Design review of a minibinder against a phage tail assembly chaperone

The starting design is an 88-residue, three-helix minibinder that sits against helices and an adjoining loop of its target, the phage XkdN-like tail assembly chaperone (TAC) from Bacillota. All structures and outcomes here are computed predictions, untested by experiment.

Target sequence: MKMDTKQTKETPKKVTLKELIARKHEIEDQKNAKKDLYIKSLDGVITVEKPSRELCIDAMDMGAADGDKYLVYSCVIEPNLKDTELQKAYGCAEPMDIVEKIFESGEITQIAKACVFLAGYGDSVKMVDDIKN

Starting binder sequence: ERFDFKYLDFKMVLRLYLRGRASIEDIEEYLEMKQDRIEISIEEIEAVDPDDEEALAELRENLRELIRRYRENRRIFERLRREERRRQ

Computed backbone of the complex, before any changes:
Amino acid sequence: MKMDTKQTKETPKKVTLKELIARKHEIEDQKNAKKDLYIKSLDGVITVEKPSRELCIDAMDMGAADGDKYLVYSCVIEPNLKDTELQKAYGCAEPMDIVEKIFESGEITQIAKACVFLAGYGDSVKMVDDIKN
Amino acid sequence: ERFDFKYLDFKMVLRLYLRGRASIEDIEEYLEMKQDRIEISIEEIEAVDPDDEEALAELRENLRELIRRYRENRRIFERLRREERRRQ
Repeated sequence: MKMDTKQTKETPKKVTLKELIARKHEIEDQKNAKKDLYIKSLDGVITVEKPSRELCIDAMDMGAADGDKYLVYSCVIEPNLKDTELQKAYGCAEPMDIVEKIFESGEITQIAKACVFLAGYGDSVKMVDDIKN
Repeated sequence: ERFDFKYLDFKMVLRLYLRGRASIEDIEEYLEMKQDRIEISIEEIEAVDPDDEEALAELRENLRELIRRYRENRRIFERLRREERRRQ
């Protein structure tokens, strides 16, 4: 029997049990990922953390605009948007007003998308289209 | 990160209530915290140097907005409370 490689398509490598066990620490660390984002209107960098599954679900339940604001408010860890002196300086009547006071409307959407993308929402999983025998 | 309704706008708390994720008591607690915020703002205005016209103008404008939102949200809450009691 010939087990030759007449397949014309590249296929990604299969993940093995042994690999997952060996990479346990690395995989656990990935769940606490933080990322820096460049914000054009501020000409500067902010830091976001990966939202939990519960946070993502809660944001989706709030609807697009309110959910985006909630994601930005919750996930931006530097600078601290919850700082009461900051919120007072910007005249926030409600704590989350700070998000709209600092960021442009489109930036709020894009920051929220970056946060959920960091949690694996979006193009993180694809079907392997393999029709060869 | 779980919800902390203390850091949400009223509209967000209301959506959670309508979806069964927050109670009528949660909305009431939210409004009590906002009333406290208004009381603190009044105290801040009273403590400002009366000659600092810019600071007074900013604080008074913010207080006006706090009161406006609180009154509107209070009306919505009272309607919801009446509706909930009627269903019992």

The binder's Y7, L8 and M12 cover a largely hydrophobic patch formed by target M62, Y70, Y73 and M96. On one side, binder R19 and R21 form salt bridges with target D61 and D58. On the other, the binder's third helix rests on the target loop around A93. Each design modifies the incumbent, the best binder so far.

The first design is M12L/R37F. In the binder's first helix, M12 lies against target M62, K69 and M96, while R37 in the second helix grazes target C92. The change seems to hurt predicted binding. The variant cannot be placed reliably on the target, so contacts do not show which substitution is responsible.

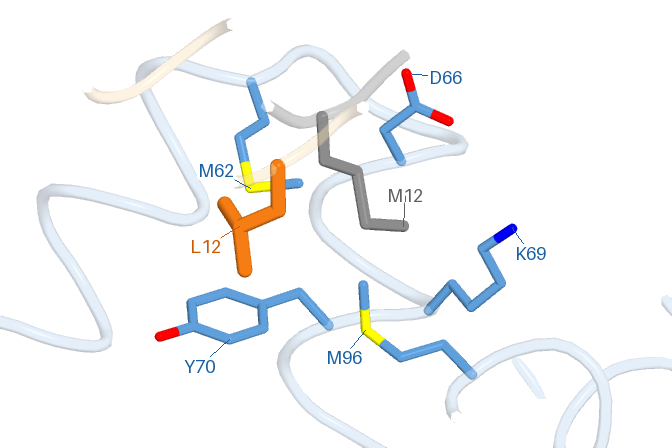
M12L is shown near target M62, K69, Y70 and M96, with the old side chain gray, the new one orange and target residues blue. In every panel, a dashed line is a polar contact in that particular model; some don't hold up in repeat predictions, and the text doesn't count them.

K6R/R69Y changes a loop lysine that brushes target P95 and a third-helix arginine that rests on target A93 and pairs with D97. Modeling suggests that it loosens binding relative to the incumbent. No dependable complex emerges, though tyrosine's inability to keep the salt bridge is a plausible cost.

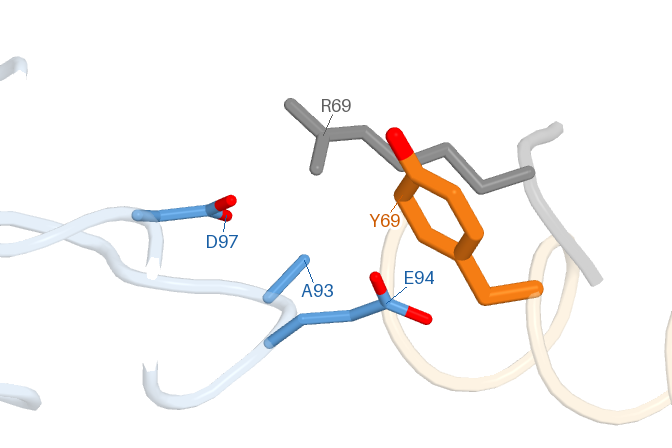
R69Y is shown with target A93, E94 and D97.

Y7M/F10D alters the binder's loop residue Y7, which leans on target Y73, and first-helix F10, whose backbone hydrogen-bonds to target E94. This form is predicted to grip the target far less tightly. Its placement is uncertain. Losing aromatic packing could contribute, as could bringing an acid close to target E94.

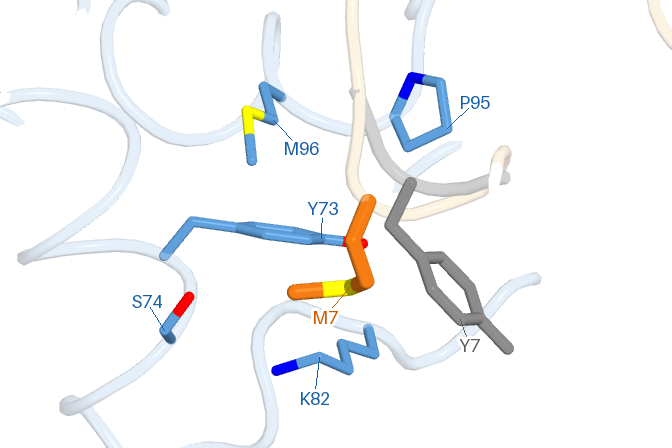
Y7M is laid onto the earlier design's pose, near target Y73, K82, P95 and M96.

R37F alone replaces the arginine that skims target C92. Our model estimates that binding is about unchanged, and the starting design remains the incumbent. Binder F37 finds no lasting partner, while binder R15 gains salt bridges to target D58 and D61. The arginine at 37 appears dispensable here.

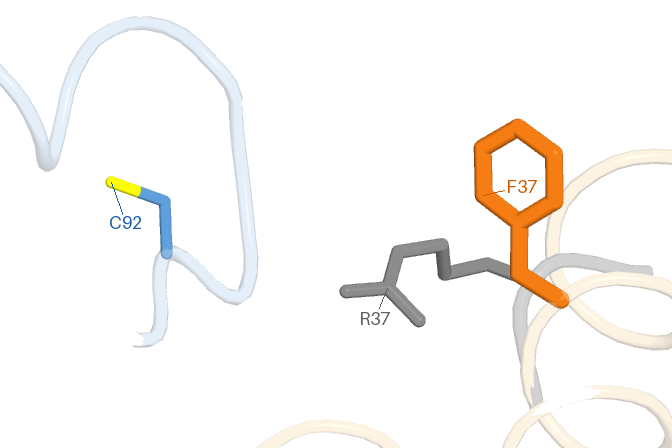
R37F is shown beside target C92.

M12L/R69A changes the methionine lying against target M62, K69 and M96, along with the arginine that meets target A93 and D97. This binder is expected to bind far less avidly than the incumbent, and its position is unresolved. Both replacements of binder R69 accompany losses, hinting that its charge or reach matters, although neither is tested alone.

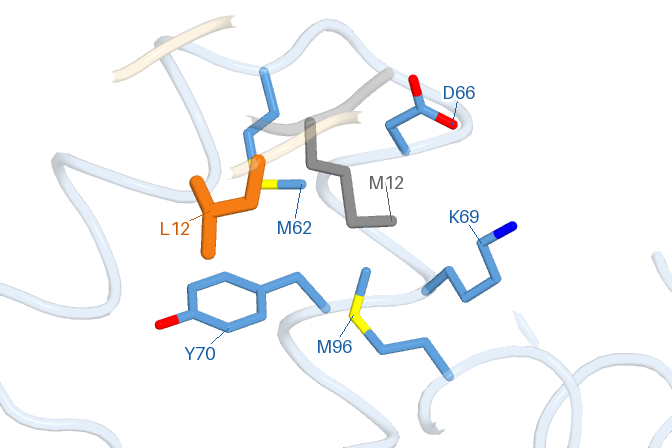
M12L is shown among target M62, D66, K69, Y70 and M96.

L8A/M12F shortens the loop leucine touching target Y70 and M96 and puts a ring in place of the methionine beside target M62, K69 and M96. The change seems to harm modeled binding. Without a trustworthy structure, one can only infer that alanine leaves a gap, phenylalanine crowds the patch, or both.

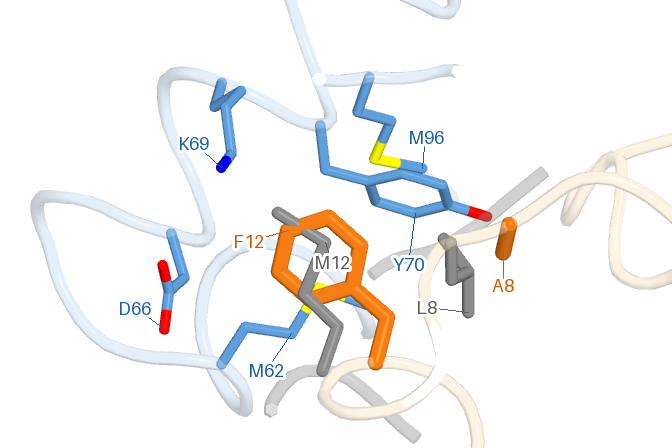
L8A and M12F are shown with target M62, K69, Y70 and M96.

L16F/K34R changes first-helix L16, which has no stable target contact, and second-helix K34, which lightly touches target A93, E94 and P95. The modeled complex suggests much tighter binding, and this design becomes the incumbent. Binder F16 now lies against target D58, while binder R34 hydrogen-bonds to the backbone of target A93 and rests on P95. The ring probably reaches surface that leucine misses, and arginine offers longer reach toward a backbone carbonyl. Either or both could account for the gain.

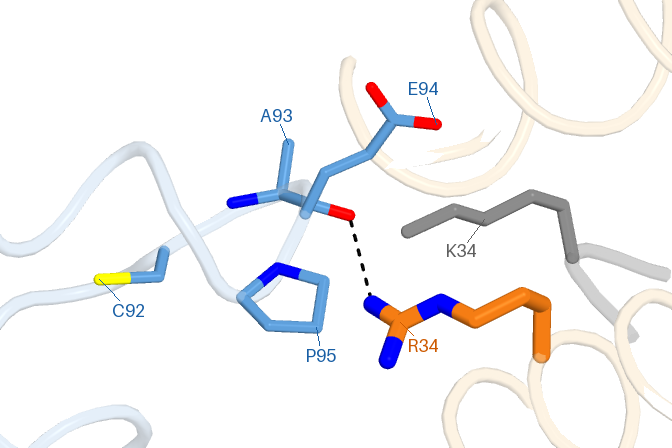
K34R is shown with target C92, A93, E94 and P95.

M12L/R37F is next applied to this incumbent, where binder M12 contacts target M62 and M96, and binder R37 lies against target K88. This form is predicted to grip more tightly, and both substitutions are carried forward. Binder L12 keeps the methionine contacts and adds target Y70, while F37 settles against target T84, Q87 and K88. Binder F16 also reaches target M62, and binder Y30 hydrogen-bonds to target E94. Meanwhile, binder D9 loses its salt bridge to target K69, and binder N62 and E65 leave the target loop.

The same pair is unfavorable in the starting design, so its value depends on context. L16F/K34R may shift the binder enough for leucine to fit the patch and for phenylalanine to use the nonpolar stem of target K88.

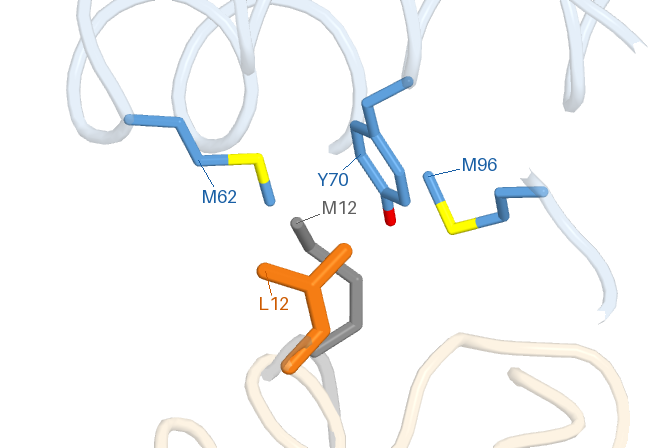
M12L is shown against target M62, Y70 and M96.

Y7W/L12H changes the tyrosine that now touches target K82 and makes a backbone hydrogen bond to Y73, plus the leucine on target M62, Y70 and M96. Our model estimates greatly diminished binding. Binder W7 preserves the tyrosine's contacts, but H12 loses target Y70 and binder R15 leaves target M62, while new contacts form around target C92, E94 and P95. A polar histidine between the target's methionines is the likelier cause, though tryptophan is not cleared.

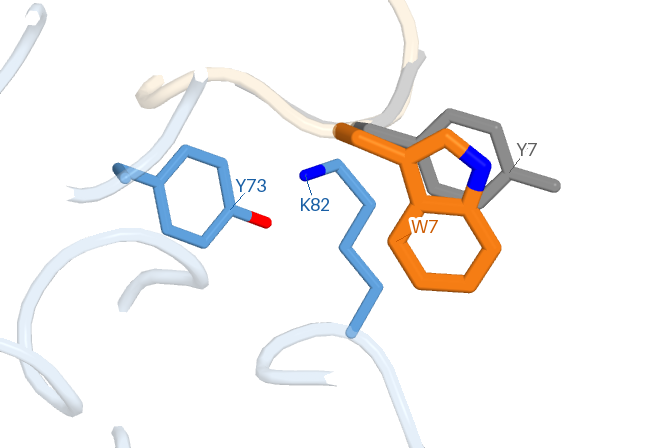
Y7W is shown with target Y73 and K82.

F10Y/F37Y adds a hydroxyl to binder F10, whose backbone bonds to target E94, and to F37, which sits against target T84, Q87 and K88. By prediction, this binder should bind far less avidly than the incumbent. No reliable arrangement is found. One or both rings may occupy spaces too tight or too nonpolar for a hydroxyl.

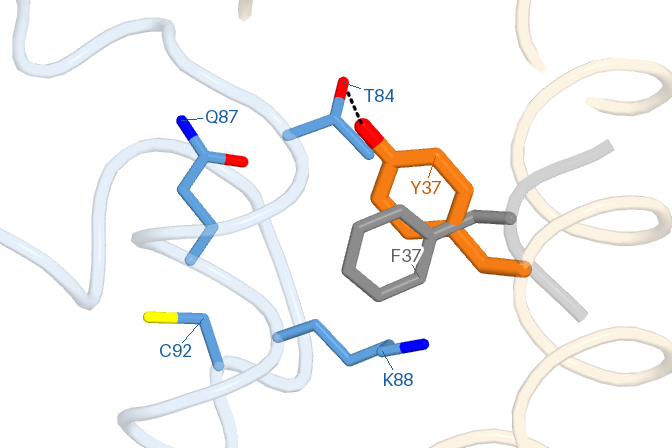
F37Y is shown with target T84, Q87, K88 and C92.

Y30A removes the second-helix side chain that hydrogen-bonds to target E94. The change seems to hurt computed binding. Binder A30 makes no lasting contact, binder R34 trades its bond to the target A93 backbone for a salt bridge with E94, and binder N62 bonds to the target G91 backbone. This single substitution supports a role for the tyrosine, probably through its own hydrogen bond and perhaps by orienting R34.

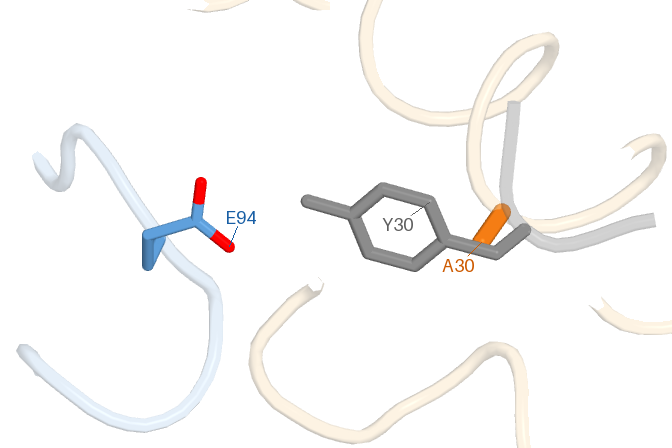
Y30A is shown beside target E94.

D4E lengthens an acidic residue in the binder's N-terminal loop that has no consistent target partner. The modeled complex suggests that it tightens binding, and it joins the incumbent. Binder E4 has no consistent partner either, so the contacts do not explain the gain.

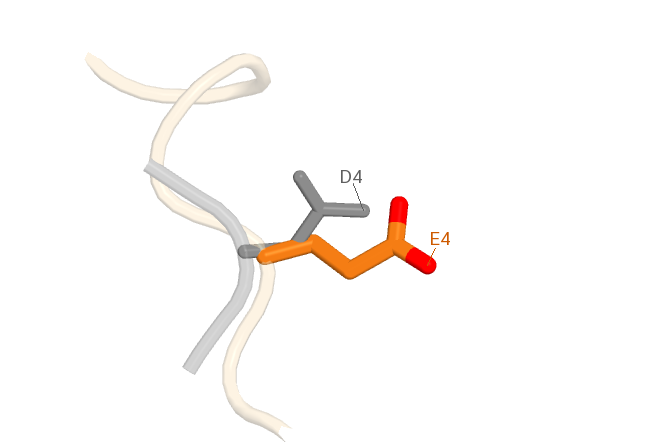
D4E is shown with no target residue close enough to draw.

L12I/R19E changes the leucine on target M62, Y70 and M96 and reverses the charge of the first-helix arginine paired with target D61. This form is predicted to grip less tightly. Binder I12 keeps the same partners, but E19 has none. Binder R15 also loses its bonds to target D61, and binder F3 leaves target Y70. Contacts gained at target K69, C92 and P95 apparently do not compensate. Repulsion from target D61 is the likelier explanation, although isoleucine's shape may contribute.

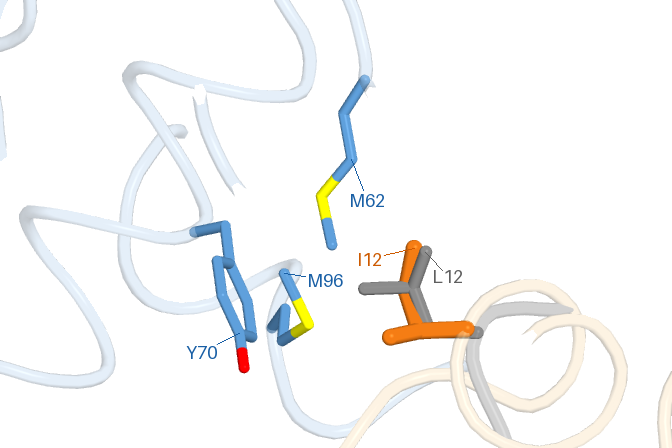
L12I is shown with target M62, Y70 and M96.

D9S/R15S replaces two charged binder residues. Loop residue D9 touches target E94 and M96 and bonds to the M96 backbone, despite the nearby negative charges of target E94 and D97. First-helix R15 engages both the side chain and backbone of target D61 and lies along M62. Our model estimates sharply diminished binding, with no well-defined complex. Any relief of repulsion at position 9 is presumably outweighed by lost interactions at one or both sites.

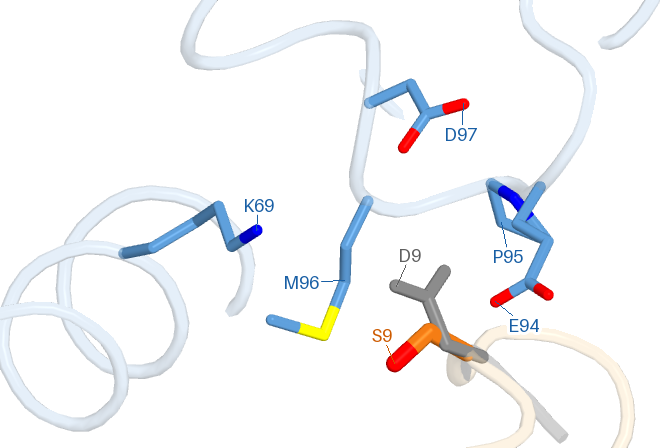
D9S is shown with target K69, E94, M96 and D97.

E78R reverses a charge in the binder's third helix, at a position with no persistent target contact. This binder is expected to bind about as avidly as the incumbent, which is retained. Binder R78 also stays free of the target, which probably explains the tolerance. Binder L12 loses contact with target Y70 at no evident cost.

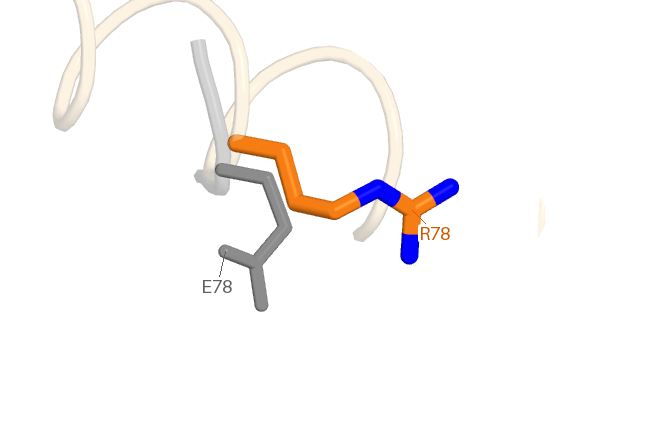
E78R is shown with no target residue within drawing distance.

F3Y/F16Q changes the loop phenylalanine on target Y70 and the first-helix phenylalanine on target D58 and M62. The change seems to hurt predicted binding badly, and the variant has no settled placement. Glutamine may cover target M62 poorly, but the added hydroxyl at binder position 3 could also be responsible.

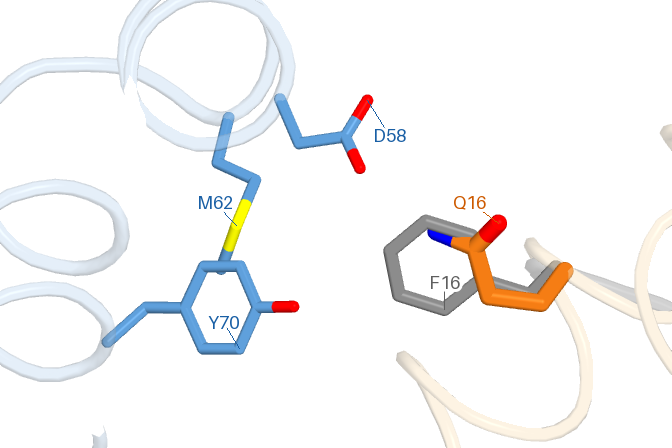
F16Q is shown with target D58, M62 and Y70.

F16L/F37R restores the starting residues at the binder positions touching target D58 and M62, and target T84, Q87 and K88, respectively. Modeling suggests much looser binding than the incumbent's. No convincing complex is available to inspect, but the result implies that at least one ring supplies important packing.

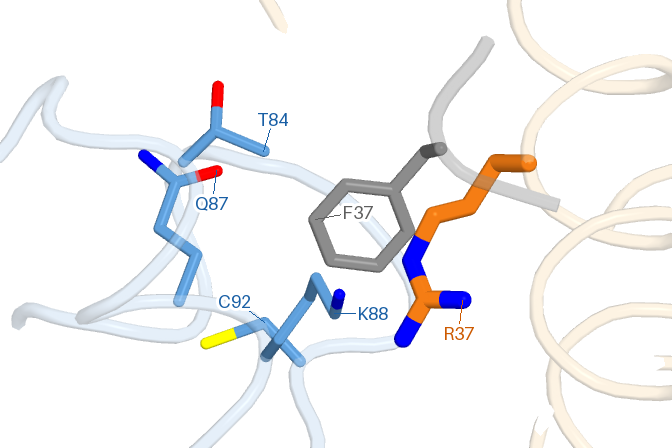
F37R is shown with target T84, Q87, K88 and C92.

The best design overall carries D4E/M12L/L16F/K34R/R37F. It is predicted to bind far better than the starting design, and its interface is modeled with confidence.

Final binder sequence: ERFEFKYLDFKLVLRFYLRGRASIEDIEEYLEMRQDFIEISIEEIEAVDPDDEEALAELRENLRELIRRYRENRRIFERLRREERRRQ

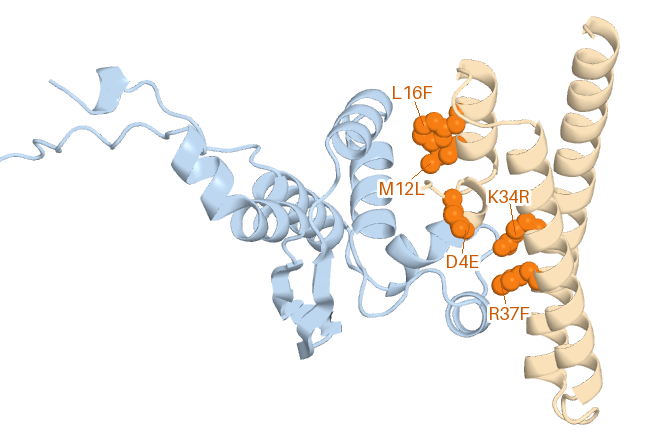
The final complex is shown with the target pale blue, the binder pale orange and side chains that differ from the start as orange spheres.

The predictions favor a nonpolar center, with binder F3, L8, L12 and F16 covering target M62, Y70, Y73 and M96, and F37 meeting the target helix at T84, Q87 and K88. They favor positive side chains at binder positions 15, 19 and 21, facing target E54, D58 and D61. Around the target's A93 to M96 stretch, the preferred design uses hydrogen bonds from binder D9, the F10 backbone, Y30 and R34, plus a salt bridge from R69. Of these interface residues, only Y30 has its benefit isolated by a single substitution. Glutamate at binder position 4 is also favored, for reasons that remain unclear.

Mostly on the evidence of paired substitutions, the predictions argue against polar replacements at binder positions 10, 12, 16 and 37, an acid facing target D61, and trimming the contacting side chains to alanine or serine. They favor leucine at 12 with phenylalanine at 37 only once L16F/K34R is in place.